Editing an antibody Fv against SpoVG

A glutamate on a strand of the putative septation protein SpoVG (Terrabacteria group) marks this site, with hydrogen bonds reaching it from two heavy-chain loops of the starting antibody. All structures and binding effects here are computed predictions, and experiments could tell a different story.

Target: MNITDIKIRKLFSEGKVRAIVSIIFDGEFAVHDLKVIEGVERLFVAMPNRRSEDGRFQDIVHPISSDSRTQIESAILEKYEEAVAQADAEPHVETMNG

Starting Fv: VH: QVQLQESGPGLVKPSETLSLTCTVSGFSVADYYPHWVRQAPGKGLEWLGVIISEDDAEYNTPFTSRLTISVDTSKNQFSLKLSSVTAADTAVYYCARHGYEGALHWGQGTLVTVSS VL: EIVLTQSPDFQSVTPKEKVTITCRASQSVGSSLHWYQQKPDQSPKLLIKHASKLMSGIPSRFSGSGSGTDFTLTINSLEAEDAATYYCQQSDKTPFTFGQGTKLEIK

Co-folded model of the target and the binder:
């Protein structure tokens, strides 16, 4: 299963949520609502999730191996950094949240 | 336009609990990481802790037994309680929030004096 | 805990001269190093985030550089209003830590 596209759907200028991302596998499957999150120490990628009955969040789509999680996270974060660099080069560009 | 404002008693007696509140305006406290930092008169900056979530916080090691920090998202506030204070706890206390890439944005600070 | 050591502790400087302040971390912090200016009776003010990103509204005479363990804040042409204490801060790992500060005075 190969990543064939990564789309930065929304880029935020501040706050914990930095971006909303879609990823396409093999040109055939899209996964939406991945988020780039600023953690206390590092950026990470949160998978699409839902709130369960006990108030905890459960991933509804997720990698099942650590290697796959690392590959997906690294690819998304690389795309995110490119998008931030482009936005910083265009003064007065404001990216709206959804 | 983002504001953090500390409030609480300026004088606390030794052995009592120091209690401070930070009132947040211009943003939701739930969207950022709240921090507390202090500075003794004429001294450097000392990080006290960060609220990670409503039920989770991290504290600087010397304070793990005496310090509690908490957030009330419905009031857009977060707070600090430091128990068993001594004169060594006299400082300006700053609330802050996690800026982009880990940088802090600071409130005005409030001086708390621990004295009999 | 990551120790940040600034140099110098104090410097008396003539206006329009170049000032260089260094911050050395006891272990790599990547680029998660920030610089603050603090004037008497004021809260710290963020000058530079992430080693080199100048904050909006900060004069262009301020710049930052470095990565890993060695970082530098530079004031290219000192103004009288730059008399203050300067702190570095790392956010790579909790607990967040600060340098001991560098006090600049104007001759």
């Amino acid at each position: 299963m190969n990543i064939t596209d990564i789309k930065i759907r929304k880029l935020f200028s501040e706050g914990k949520v930095r971006a909303i991302v879609s990823i396409i596998f093999d040109g055939e499957f899209a996964v939406h609502d991945l988020k780039v999150i600023e953690g206390v120490e590092r950026l990470f990628v949160a998978m699409p999730n839902r709130r369960s009955e006990d108030g905890r969040f459960q991933d509804i789509v997720h990698p099942i191996s650590s290697d796959s999680r690392t590959q997906i996270e690294s690819a998304i974060l690389e795309k995110y950094e490119e998008a931030v660099a482009q936005a910083d080069a265009e003064p007065h560009v404001e990216t709206m949240n959804g | 336009q983002v504001q953090l404002q500390e409030s609480g008693p300026g004088l606390v007696k030794p052995s009592e609990t120091l209690s401070l509140t930070c009132t947040v305006s211009g943003f939701s406290v739930a969207d950022y990481y709240p921090h507390w930092v202090r500075q003794a008169p004429g001294k450097g900056l000392e990080w006290l802790g960060v609220i990670i979530s409503e039920d989770d916080a991290e504290y600087n090691t010397p304070f793990t037994s005496r310090l509690t920090i908490s957030v009330d998202t419905s009031k857009n506030q977060f707070s600090l309680k430091l128990s068993s204070v001594t004169a060594a706890d006299t400082a300006v206390y700053y609330c802050a929030r996690h800026g982009y890439e880990g940088a802090l944005h600071w409130g005005q600070g409030t001086l708390v004096t621990v004295s009999s | 805990e990551i120790v940040l050591t600034q140099s110098p502790d104090f410097q008396s400087v003539t206006p329009k001269e170049k000032v260089t302040i260094t911050c050395r971390a006891s272990q790599s912090v990547g680029s998660s190093l920030h610089w603050y200016q603090q004037k008497p009776d004021q809260s710290p003010k963020l000058l530079i985030k992430h080693a080199s990103k100048l904050m909006s509204g900060i004069p262009s005479r301020f710049s930052g550089s470095g990565s890993g363990t060695d970082f530098t804040l530079t004031i290219n042409s000192l103004e009288a209003e730059d008399a203050a204490t300067y702190y570095c801060q790392q956010s790579d790992k909790t607990p967040f830590t600060f340098g001991q500060g560098t006090k600049l005075e104007i001759k």

Numbering is sequential along each chain. Antibody residues are labelled heavy or light, and all others are the target's. The glutamate is Glu38, which leads into a loop running from Gly39 to Arg42. A second loop, Ser13 to Lys16, lies alongside, with Arg18 nearby. Each design is made from, and compared with, the best so far: the incumbent.

1. The edits are heavy D55E, Y100L and E101R, with light S31K. Heavy Tyr100 rests against Arg18, heavy Glu101 makes a backbone hydrogen bond to Glu38, and the other two lack steady contacts. The design is predicted to bind more tightly and becomes the incumbent. In a shifted pose, heavy Leu100 and Arg101 keep those contacts, and the arginine adds a salt bridge to Glu81. That charge reversal plausibly helps, though it is not isolated.

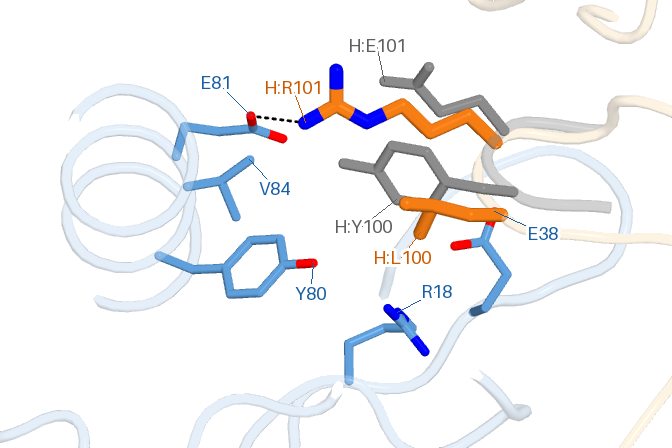
Heavy Y100L and E101R near Arg18, Glu38 and Glu81, with old side chains gray, new ones orange and target residues blue. Each close-up shows one of several predicted models, with close polar atoms joined by dashes; the text follows the consensus of the predictions, so the two can differ.

2. Heavy A30V, D31S and R101E come with light D92P. Heavy Ala30 and Asp31 hydrogen-bond to Lys16 through their backbones, heavy Arg101 engages Glu38 and Glu81, and light Asp92 grazes Glu41. The set is predicted to be severely damaging. No reliable pose emerges, so contacts cannot explain why, although returning an acid near Glu81 may contribute.

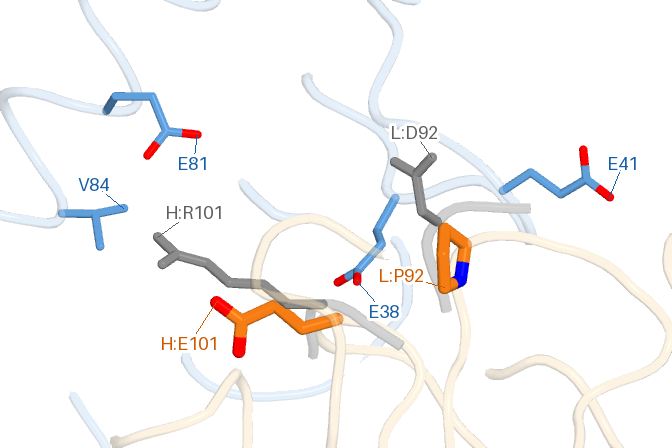
Heavy R101E and light D92P with Glu38, Glu41 and Glu81.

3. Heavy H98F replaces a histidine lying against Val40, while light D92E lengthens the acid that brushes Glu41. Predicted binding is weaker. Heavy Phe98 finds no steady partner, light Glu92 stays marginal, and heavy Leu100 moves from Arg18 to Glu38 and Arg42. The larger ring may fit the loop poorly.

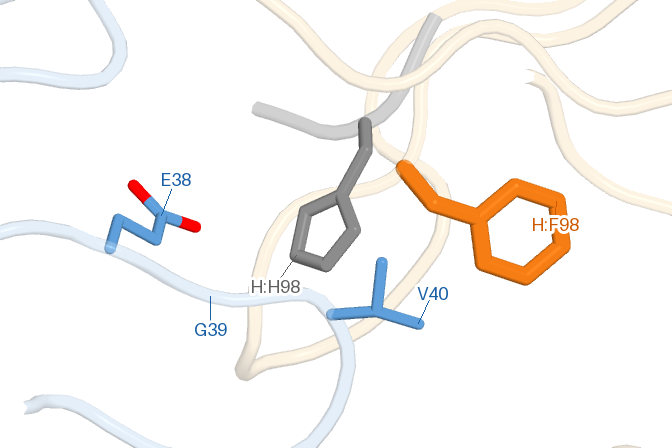
Heavy H98F beside Glu38, Gly39 and Val40.

4. Heavy G99R and L104N replace a glycine that scarcely reaches Glu38 and a leucine with no steady contact. Superior by the score, this design takes over as incumbent. Heavy Arg99 forms a salt bridge with Glu38, which probably outweighs its closeness to the positive Arg18. The pose shifts too: heavy Ile52 meets Val40 as heavy His98 leaves it, and heavy Leu100 leaves Arg18 to take over the Glu38 backbone bond from heavy Arg101.

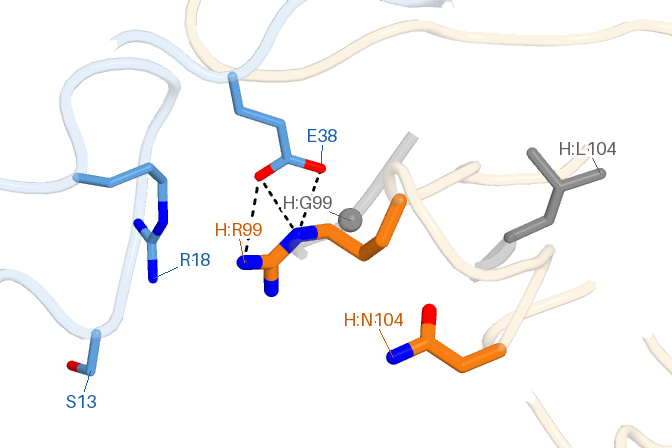
Heavy G99R and L104N with Ser13, Arg18 and Glu38.

5. Heavy Y32Q and R99H change the tyrosine that packs and hydrogen-bonds with Glu14 and Gly15, and the arginine paired with Glu38. The design is predicted to bind more weakly. Both replacements only skim the target, so either lost grip could be responsible.

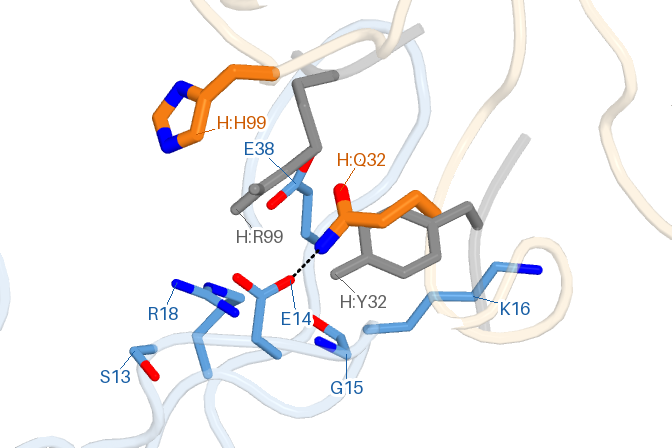
Heavy Y32Q and R99H near Glu14, Gly15 and Glu38.

6. Heavy R99D alone reverses the charge that sits near Arg18 and bridges to Glu38. This edit is predicted to be damaging. Heavy Asp99 puts a negative charge beside Glu38 and gains no bridge to Arg18, suggesting that the target's acid sets the preference here.

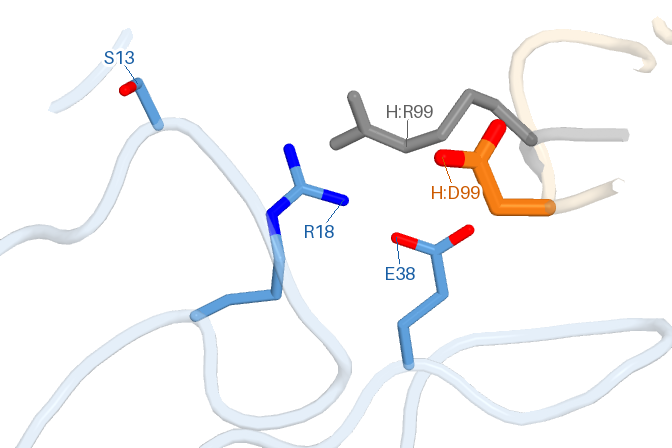
Heavy R99D with Ser13, Arg18 and Glu38.

7. Heavy Y33N accompanies heavy R99E. The tyrosine spans Lys16, Glu38, Gly39 and Val40 and hydrogen-bonds to the Glu38 backbone, while the arginine pairs with the Glu38 side chain. The result is inferior by the score. Heavy Asn33 retains only Val40, and heavy Glu99 sits near the like-charged Glu14. Lost packing and repulsion probably both matter.

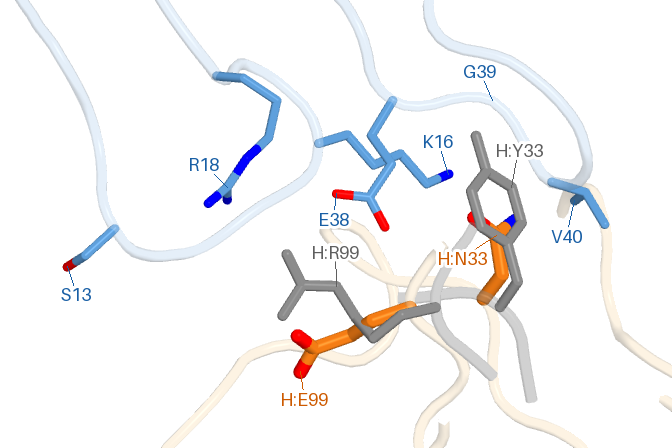
Heavy Y33N and R99E near Lys16, Glu38 and Val40.

8. Heavy Y33L, V50M and R101P join light T94Y. Heavy Tyr33 spans both target loops, heavy Val50 touches Val40, heavy Arg101 pairs with Glu81, and light Thr94 hydrogen-bonds to Glu41. This combination is predicted to bind far more weakly. The antibody cannot be placed with confidence, which leaves the cause unresolved.

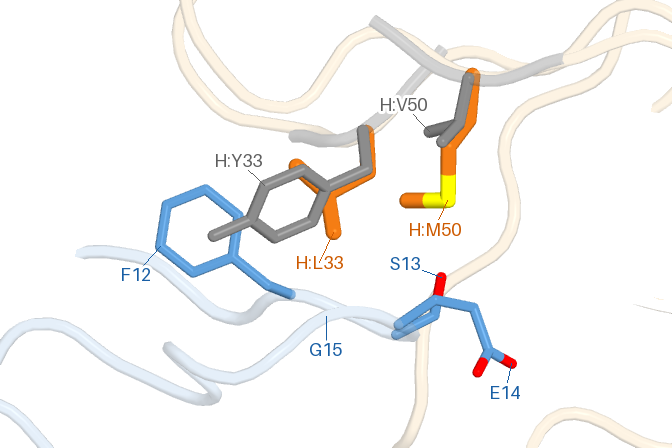
Heavy Y33L and V50M, with the old binder laid onto the new pose near Phe12, Ser13, Glu14 and Gly15.

9. Heavy D31Q and Y32R alter neighbours: the aspartate touches Gly15 and bonds backbone to backbone with Lys16, and the tyrosine covers Glu14 and Gly15. By the score, the pair is far inferior. Heavy Gln31 preserves the old contacts. Heavy Arg32 bridges to Glu14 and Glu38 but approaches Arg18, and heavy Arg101 loses Glu81. New salt bridges apparently cannot make up for the ring's fit and the other losses.

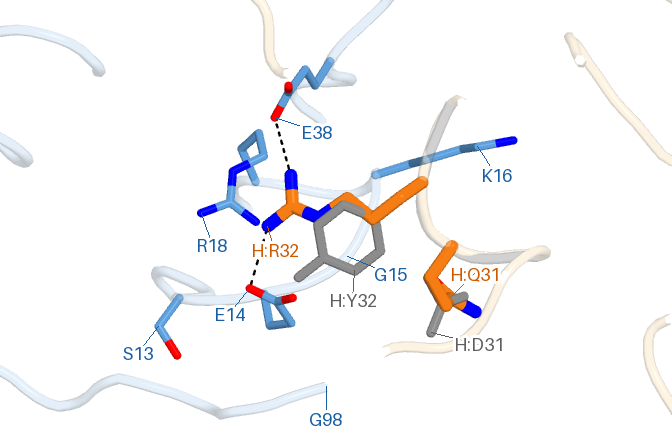
Heavy D31Q and Y32R with Glu14, Gly15, Lys16, Arg18 and Glu38.

10. Heavy P34L, E58K, A103P and N104D all replace residues without steady target contacts. They are predicted to be tolerated, with little net change, and the incumbent stays. Heavy Lys58 just reaches Glu41, and heavy Tyr32 loses its packing against Glu14. The edits could be individually neutral or could cancel out.

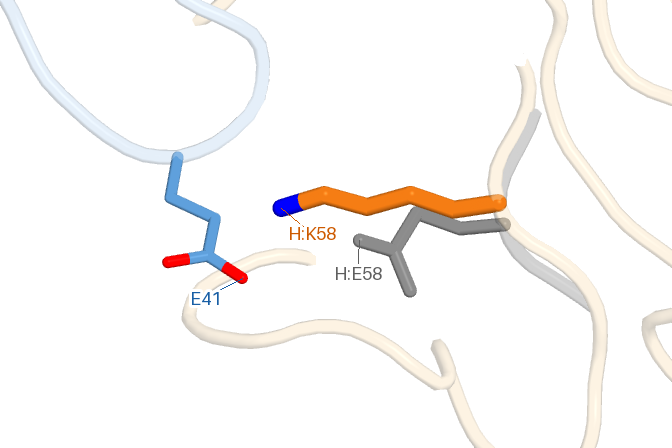
Heavy E58K beside Glu41.

11. Heavy A103P now comes alone, at an alanine that has no steady hold on the target. It is predicted to be advantageous and is carried forward. The proline has no steady partner either, so contacts do not explain the gain, though it may stiffen CDR-H3 in a useful shape. Its companions in design 10 seem to offset the benefit.

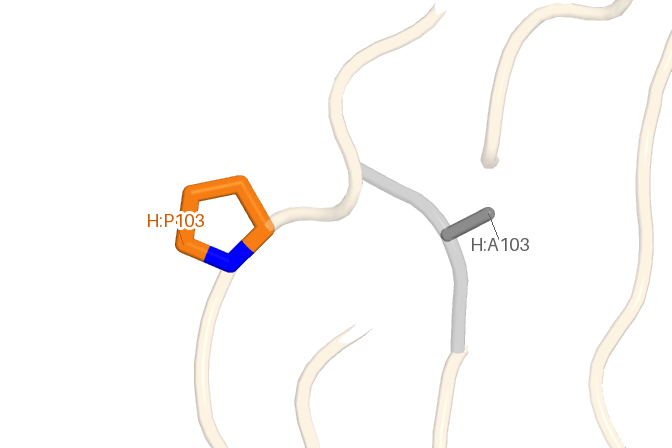
Heavy A103P, with the old binder laid onto the new pose and no target residue close enough to draw.

12. Heavy H98L and R101L replace a histidine now lacking steady contact and the arginine bridging to Glu81. The design is predicted to bind more tightly, making it the incumbent. Heavy Leu98 remains disengaged, while heavy Leu101 nestles against Glu38 and Leu43 and makes a backbone hydrogen bond to Glu38. That fit may be worth more than a salt bridge that competes with water, although either edit could contribute.

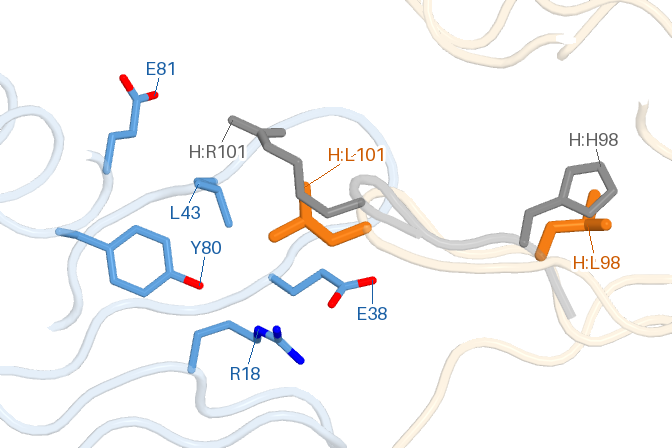
Heavy H98L and R101L with Glu38, Leu43, Tyr80 and Glu81.

13. Heavy A30V, L100D and L101E are combined with light D92S. Heavy Ala30 grazes Lys16, and both leucines contact Glu38 and Leu43, with heavy Leu100 also covering Glu41 and Arg42. Light Asp92 now holds Arg42 by a salt bridge and a backbone bond. Predicted binding is much weaker. The backbone bonds to Glu38 survive and heavy Val30 gains one to Lys16, but heavy Asp100 covers less, heavy Glu101 approaches Glu81, and light Ser92 releases Arg42. Acids probably suit this partly greasy, partly acidic patch poorly.

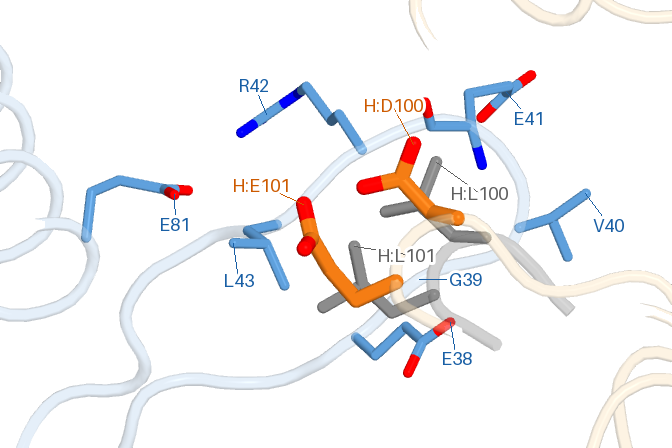
Heavy L100D and L101E near Glu38, Arg42, Leu43 and Glu81.

14. Heavy R99H changes the arginine that now bridges both Glu14 and Glu38, and light F96N changes a ring resting on Val40. Together they are predicted to be very damaging. Heavy His99 only brushes Arg18 and Glu38, light Asn96 has no steady contact, and heavy Leu101 loses its backbone bond, although heavy Asp31 gains packing against Gly15. Short and mostly neutral, histidine is probably a poor substitute for arginine, and uncovering Val40 may add to the cost.

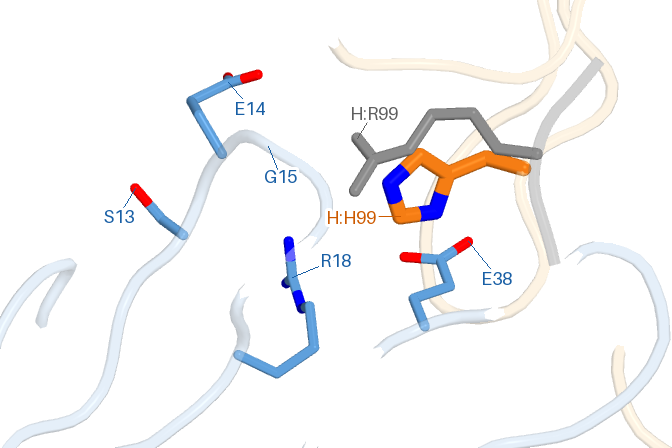
Heavy R99H with Glu14, Arg18 and Glu38.

15. Heavy Y33R and L101G replace the tyrosine spanning both loops and the leucine against Glu38 and Leu43. The design is far inferior by the score. Heavy Arg33 keeps Gly39 and the bond to the Glu38 backbone but brings positive charge near Lys16, and heavy Gly101 hardly reaches Glu38. Heavy Ile52 also loses a backbone bond to Lys16. Repulsion and lost packing likely outweigh a new bridge from heavy Arg97 to Glu14.

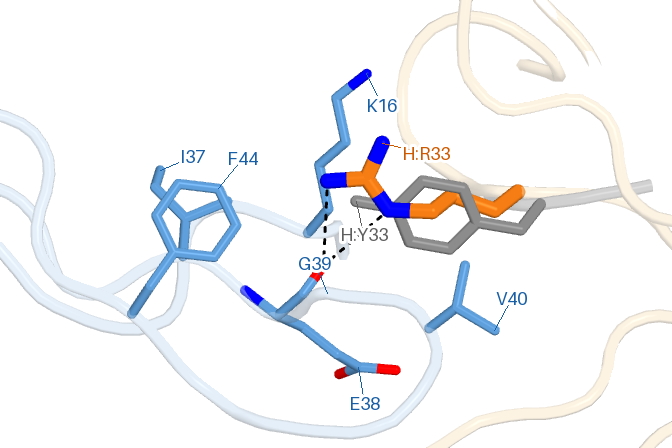
Heavy Y33R beside Lys16, Glu38, Gly39 and Val40.

The best overall is design 12, carrying heavy D55E, H98L, G99R, Y100L, E101L, A103P and L104N, plus light S31K. It is predicted to bind far more tightly than the start, with moderate confidence in the modelled interface.

Final Fv: VH: QVQLQESGPGLVKPSETLSLTCTVSGFSVADYYPHWVRQAPGKGLEWLGVIISEEDAEYNTPFTSRLTISVDTSKNQFSLKLSSVTAADTAVYYCARLRLLGPNHWGQGTLVTVSS VL: EIVLTQSPDFQSVTPKEKVTITCRASQSVGKSLHWYQQKPDQSPKLLIKHASKLMSGIPSRFSGSGSGTDFTLTINSLEAEDAATYYCQQSDKTPFTFGQGTKLEIK

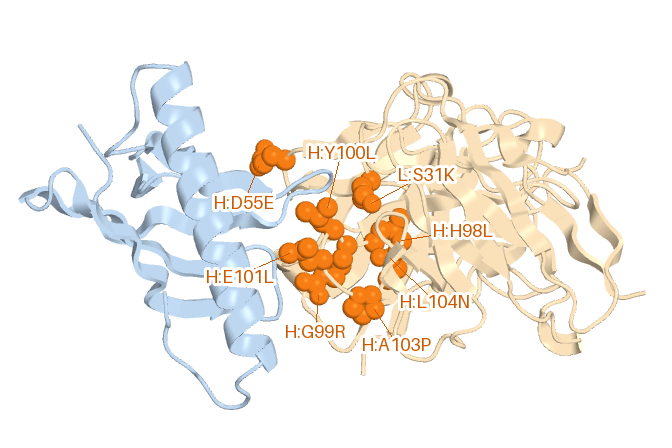
The whole final complex, with the target pale blue, the binder pale orange and side chains that differ from the start as orange spheres.

The predictions favor a binder that surrounds Glu38. That means arginine at heavy 99 to pair with Glu14 and Glu38, and leucines at heavy 100 and 101 to pack against Glu38 and Leu43 while their backbones supply hydrogen bonds. Proline at heavy 103 helps without a steady contact.

They also favor keeping heavy Tyr32 over Glu14 and Gly15, heavy Tyr33 across both loops, light Phe96 on Val40, light Thr94 bonded to Glu41 and light Asp92 paired with Arg42. Most of these preferences are inferred from combined edits, since only heavy 99 and 103 are changed alone. The predictions argue against acids at heavy 99 to 101, histidine at heavy 99, and trading the rings at heavy 32, heavy 33 or light 96 for smaller polar side chains. Arginine is also disfavored in place of either tyrosine, even when new salt bridges appear.